# Substitutions in a nanobody against a Vibrio HipA domain protein

The target was a HipA N-terminal subdomain 1 domain-containing protein from Vibrio.

Target sequence: MSKLQQLDVFIGTNTKLGRLILPIGTETEFSFIYEDEWKHTGFPISPHIPFDDQASPRSIENYLRKLLPEGEAFEEMIQNTTISKNNTFGLIRKLGAETSGELSCKGKR

Starting nanobody, numbered sequentially along the chain: QVQLVESGGGLVQAGGSLRLSCAASGSISNYIILGWYRQAPGKQRELVAAIVSDGQIYYADSVKGRFTLSRDNAKNTVYLQMNSLKPEDTAVYYCNVQRLRSYWGQGTQVTVSS

All structures and changes in binding were predicted by computation, and none was measured.

## Y31F

The nanobody's Tyr31, in CDR1, had no lasting contact with the target. Y31F was predicted to enhance affinity and became the parent for further substitutions. Phe31 only grazed the target's Tyr63 and Leu67, but the nanobody's Ile32 and Val52 both gained contact with target Ile45. Removing the hydroxyl may have helped the loop settle against this nonpolar surface.

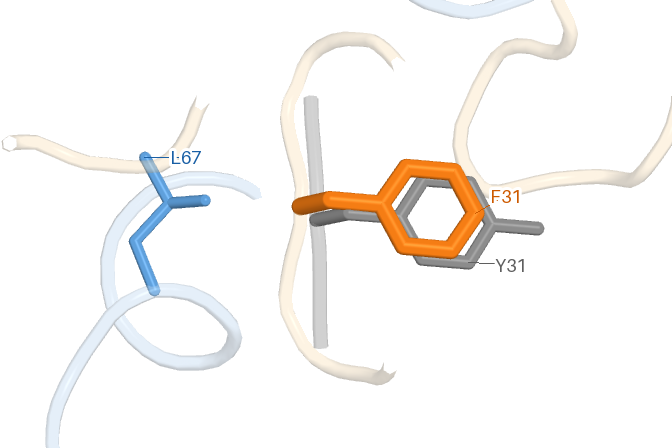
Y31F beside target Leu67, with the old side chain gray, the new one orange and target residues blue. Throughout, dashed lines are the polar contacts of just the one model drawn; the text counts only contacts that most of the models share.

## L100I

Leu100, in CDR3, lay against the target's Ile92 and Leu95 and made a backbone hydrogen bond to its Thr99. Versus the parent, L100I was predicted to bind better, and it was carried forward. Ile100 lacked that bond but added target Leu67 to the other two contacts. Branching nearer the backbone probably suited this hydrophobic pocket between helices.

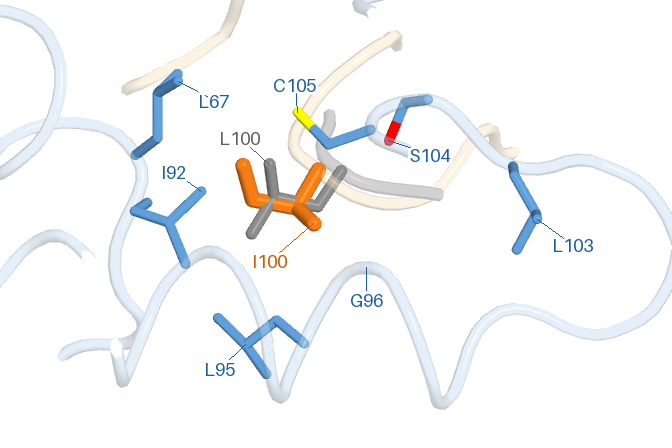
L100I with target Leu67, Ile92 and Leu95.

## V52H

Val52, in CDR2, rested against the target's Phe43 and Ile45. V52H made the nanobody a far poorer binder in the model, and the parent was kept. The mutant could not be placed reliably on the target. A polar ring plausibly fitted badly where a compact aliphatic group had been.

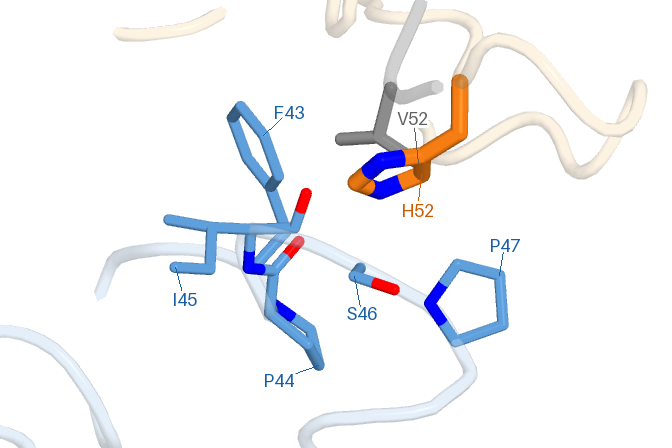
V52H with target Phe43, Ile45 and Pro47.

## R99G

Arg99, in CDR3, made no consistent contact with the target. R99G improved predicted binding and joined the parent. Gly99 made no consistent contact either, so the contacts did not explain the gain. Glycine's backbone freedom may have helped position the neighboring Ile100.

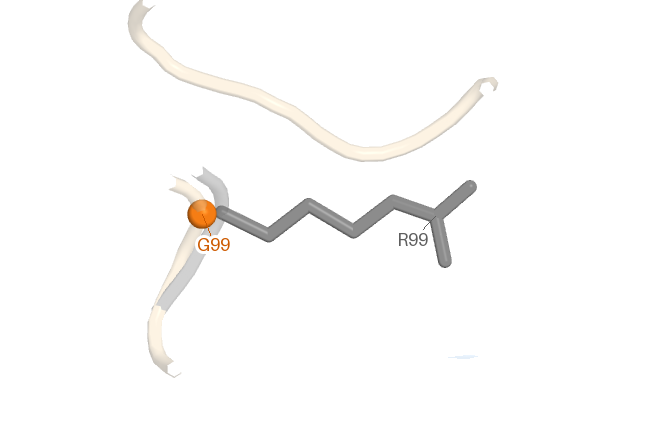
R99G, with no target residue near enough to be drawn.

## I100Y

In the parent, Ile100 nestled among the target's Leu67, Leu68, Ile92 and Leu95. I100Y sharply reduced computed affinity and was dropped. No dependable binding arrangement emerged. Tyrosine would probably have crowded the pocket and buried a hydroxyl among nonpolar side chains.

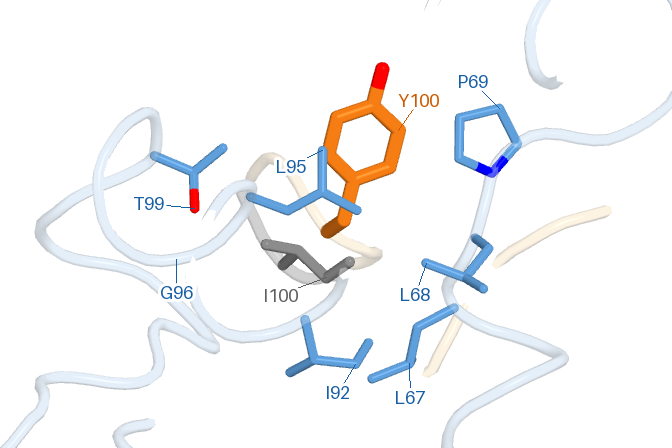
I100Y with target Leu67, Leu68, Ile92 and Leu95.

## Y58Q

Tyr58, in CDR2, leaned against the target's Phe43. Y58Q was expected to bind much worse than the parent and was discarded. Its position on the target was uncertain. Glutamine's flexible, polar side chain was likely a poor replacement for a ring covering another ring.

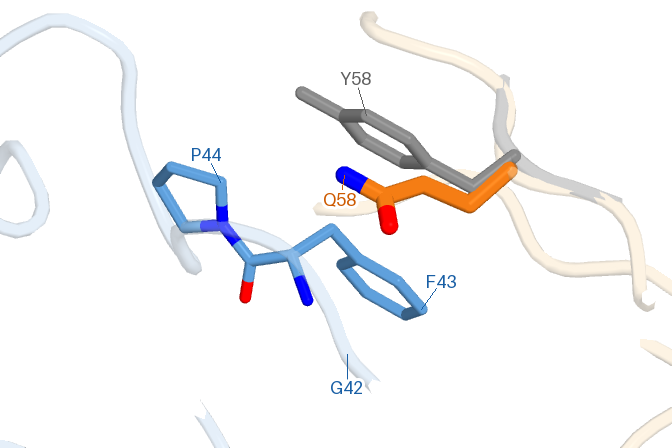
Y58Q laid onto the parent's pose, with target Phe43 and Pro44.

## V52I

The parent's Val52 touched the target's Phe43 and Ile45. V52I gave a roughly equivalent binder in the model, so valine stayed. Ile52 retained only the Phe43 contact. Given the histidine result, the site appeared to want a branched aliphatic residue, with no reward for an extra carbon.

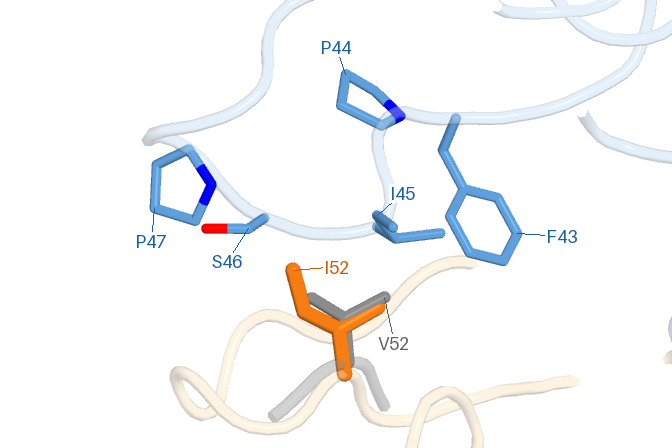
V52I with target Phe43, Ile45 and Pro47.

## I100G

Ile100 occupied the pocket formed by the target's Leu67, Leu68, Ile92 and Leu95. I100G severely impaired predicted binding and was not kept. The model found no trustworthy complex. Removing the side chain presumably left the pocket empty and deprived CDR3 of its anchor.

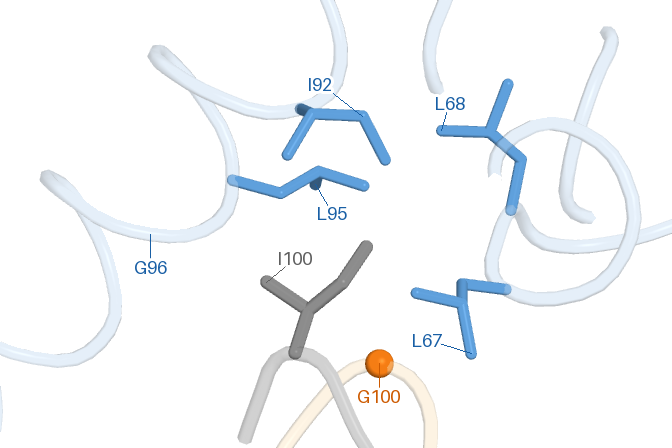
I100G laid onto the parent's pose, with target Leu67, Leu68, Ile92 and Leu95.

## I100F

This mutant also replaced Ile100, with its contacts to target Leu67, Leu68, Ile92 and Leu95. I100F was computed to reduce affinity, and isoleucine remained. Phe100 kept those contacts, reached target Leu103 and made a backbone hydrogen bond to target Thr99, while the nanobody's Arg45 left target Thr13. The ring seemed to fit only by shifting the nanobody, though it cost less than tyrosine or glycine.

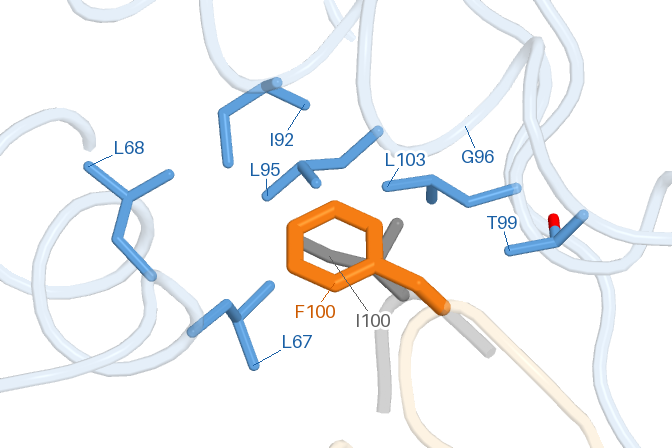
I100F with target Leu67, Leu68, Ile92, Leu95 and Leu103.

## A50L

Ala50, in CDR2, just brushed the target's Phe43. Versus the parent, A50L was predicted to bind far worse and was set aside. Leu50 pressed against target Ile11 and Phe43, but the nanobody's Asn30 lost target Lys66 and Leu67, and its Ile32 traded target Ile45 for Tyr63. The added bulk may have wedged CDR1 out of position.

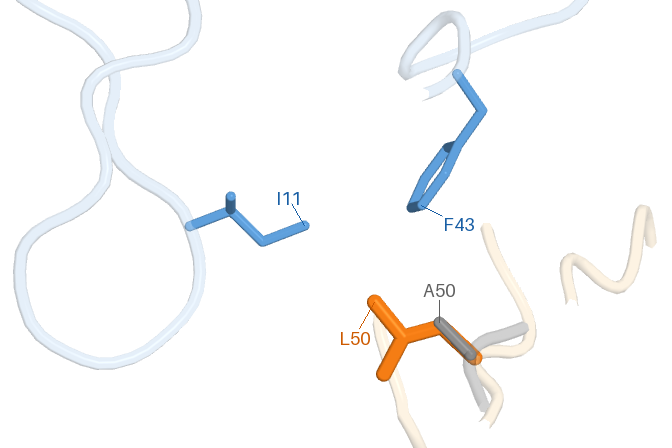
A50L with target Ile11 and Phe43.

## Q98F

Gln98, in CDR3, lay against the target's Ile11. Q98F made the nanobody a much poorer binder in the model, leaving the parent unchanged. Phe98 spread across the target strand at Val9, Phe10 and Ile11, but the framework's Tyr37 lost its hydrogen bond to the backbone of target Gly12. The ring probably disturbed the close fit along this edge.

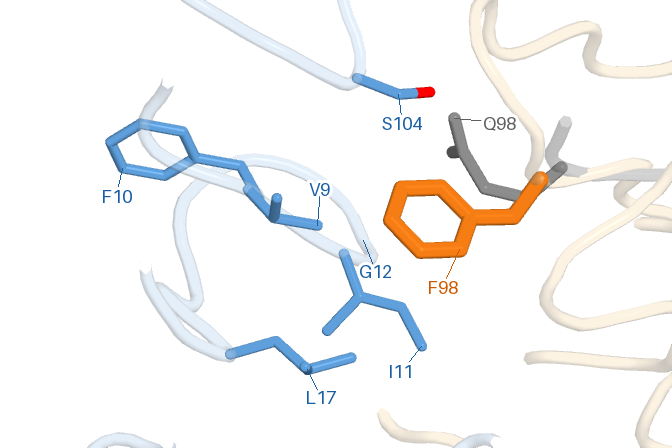
Q98F with target Val9, Phe10, Ile11 and Gly12.

## N30G

Asn30, in CDR1, hydrogen-bonded to the backbone of the target's Lys66 and Leu68 and touched its Leu67. N30G left predicted binding about where it was and was not adopted. Gly30 only skimmed target Lys66 and Leu67. The lost bonds apparently contributed little, perhaps because water could satisfy the same groups.

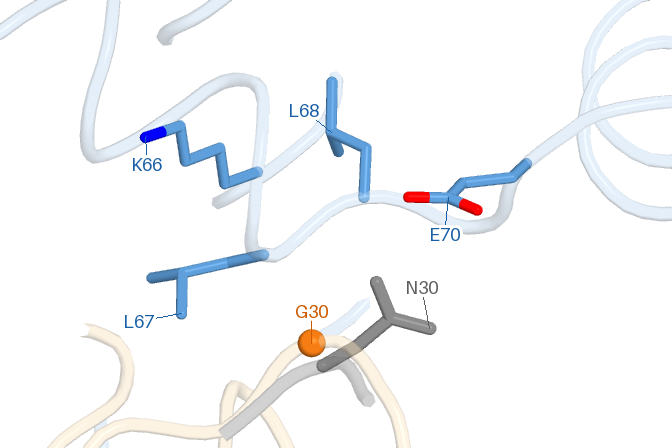
N30G with target Lys66, Leu67, Leu68 and Glu70.

## R101T

Arg101, in CDR3, rested on the target's Thr99. R101T was computed to be essentially neutral for affinity, so arginine stayed. Thr101 kept the same contact, suggesting that neither arginine's length nor its charge was needed.

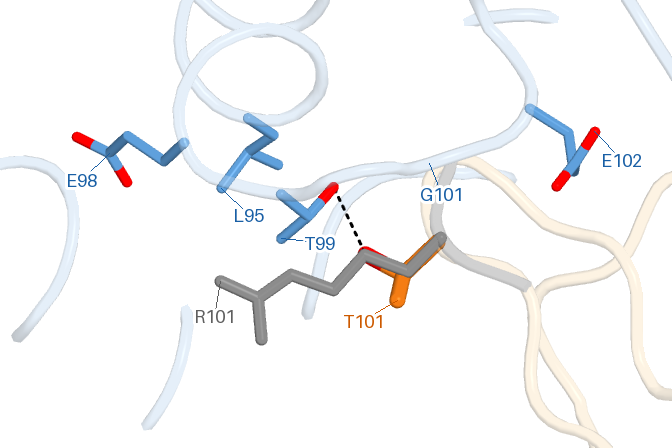
R101T with target Glu98, Thr99 and Glu102.

## I32R

Ile32, in CDR1, bridged the target's Ile45 and Leu67. I32R was expected to bind far worse than the parent and was rejected. Arg32 contacted target Tyr63, Lys66 and Leu67 but not Ile45, and the nanobody's Tyr37 lost its hydrogen bond to target Gly12. Repulsion from the nearby Lys66 likely compounded the loss of a hydrophobic bridge.

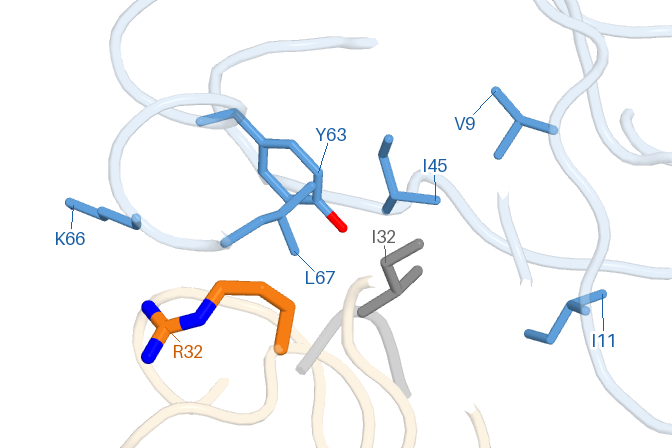
I32R with target Ile45, Tyr63, Lys66 and Leu67.

## F31L

The parent's Phe31 made only light contact with the target's Tyr63 and Leu67. F31L produced a much poorer binder in the model and was dropped. Leu31 held no persistent target contact. Although a few contacts formed elsewhere, the nanobody's Asn30, Ile32 and Ile33 lost target Lys66, Ile45 and Ile11, respectively. The ring may therefore have been supporting the shape of CDR1.

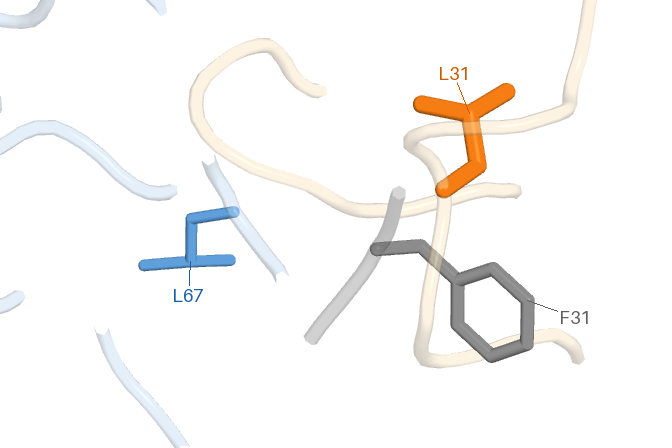
F31L beside target Leu67.

## Q56I

Gln56, in CDR2, grazed the target's Pro47. Q56I made little difference to predicted binding and was not retained. Ile56 sat more firmly against that proline, and the nanobody's Ser53 gained contact with target Tyr63. The site was perhaps too exposed for added hydrophobic contact to pay.

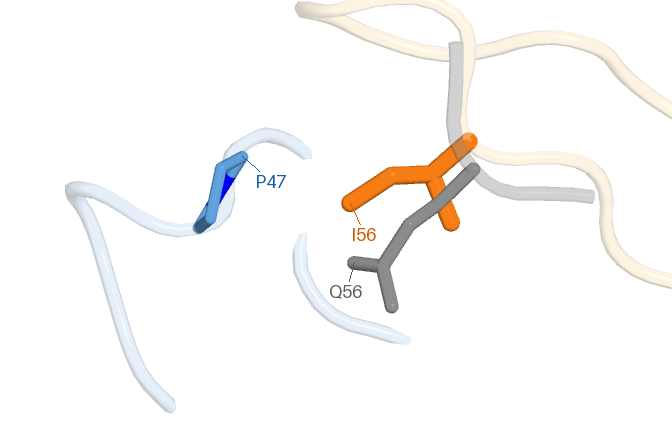
Q56I beside target Pro47.

## D54N

Asp54, in CDR2, lay against the target's Pro47. D54N was about neutral for computed affinity, and aspartate remained. Asn54 preserved the contact, so the negative charge seemed dispensable in this parent.

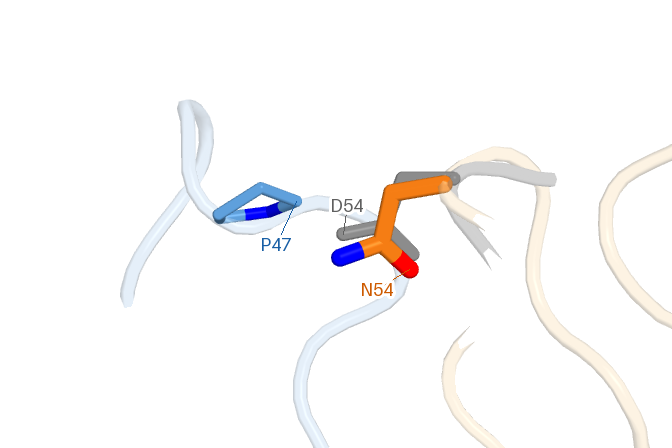
D54N beside target Pro47.

## N30T

Asn30 touched target Leu67 and formed hydrogen bonds with the target backbone at Lys66 and Leu68. N30T was predicted to bind about as well as the parent, which was kept. Thr30 only brushed target Lys66, Leu67 and Glu70, and the nanobody's Arg101 lost target Thr99. As with glycine, the result suggested that asparagine's hydrogen bonds were optional.

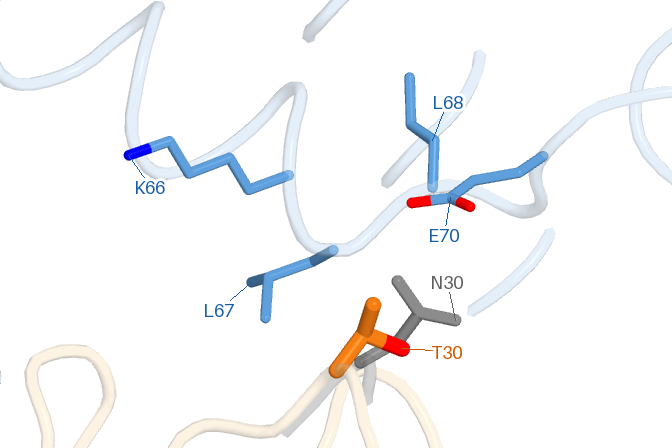
N30T with target Lys66, Leu67, Leu68 and Glu70.

## F31M

Phe31 lay at the fringe of the target's Tyr63 and Leu67. F31M made the nanobody a far poorer binder in the model and was discarded. Met31 had no stable target contact, the nanobody's Asn30 lost target Lys66 and Leu67, and its Ile32 moved from target Ile45 to Tyr63. Like leucine, methionine was hydrophobic but apparently could not brace the loop as a ring did.

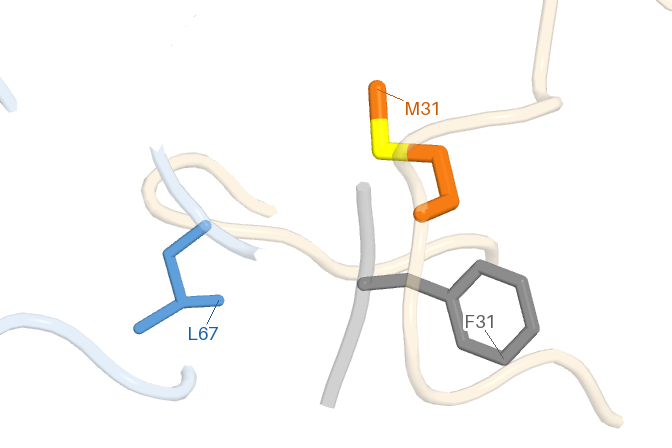
F31M beside target Leu67.

## The resulting design

The best design carried Y31F+L100I+R99G. It was predicted to bind far better than the starting nanobody, with a confidently modelled interface.

Final sequence: QVQLVESGGGLVQAGGSLRLSCAASGSISNFIILGWYRQAPGKQRELVAAIVSDGQIYYADSVKGRFTLSRDNAKNTVYLQMNSLKPEDTAVYYCNVQGIRSYWGQGTQVTVSS

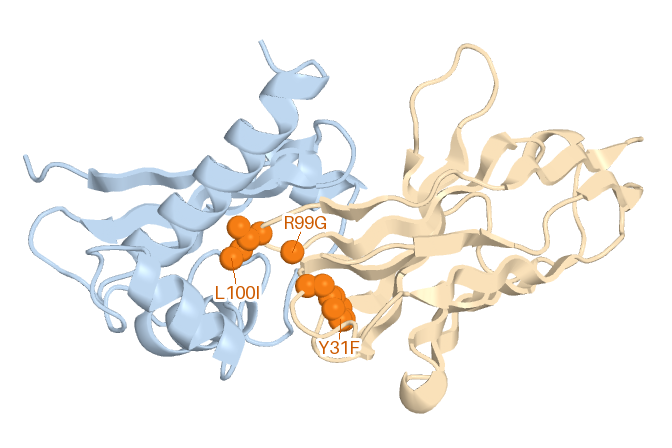
The whole final complex, with the target pale blue, the nanobody pale orange and the substituted positions as orange spheres.

## What this target wants from a binder

The predictions favored well-fitted nonpolar side chains. Nanobody position 100 did best with isoleucine in the pocket of target Leu67, Leu68, Ile92 and Leu95, with glycine preferred over arginine just before it. In CDR1, they favored phenylalanine at 31 and isoleucine at 32, the latter spanning target Ile45 and Leu67. Around target Phe43, they favored a small residue at 50, valine or isoleucine at 52, and tyrosine at 58. Nanobody positions 30, 54, 56 and 101 tolerated the substitutions tried, without gain.

The predictions disfavored emptying the pocket or forcing a ring into it, removing the ring at 31, placing polar residues at 52 or 58, and putting a positive charge at 32 near target Lys66. They also argued against added bulk at 50 or 98, where new local contacts came with losses elsewhere in the interface.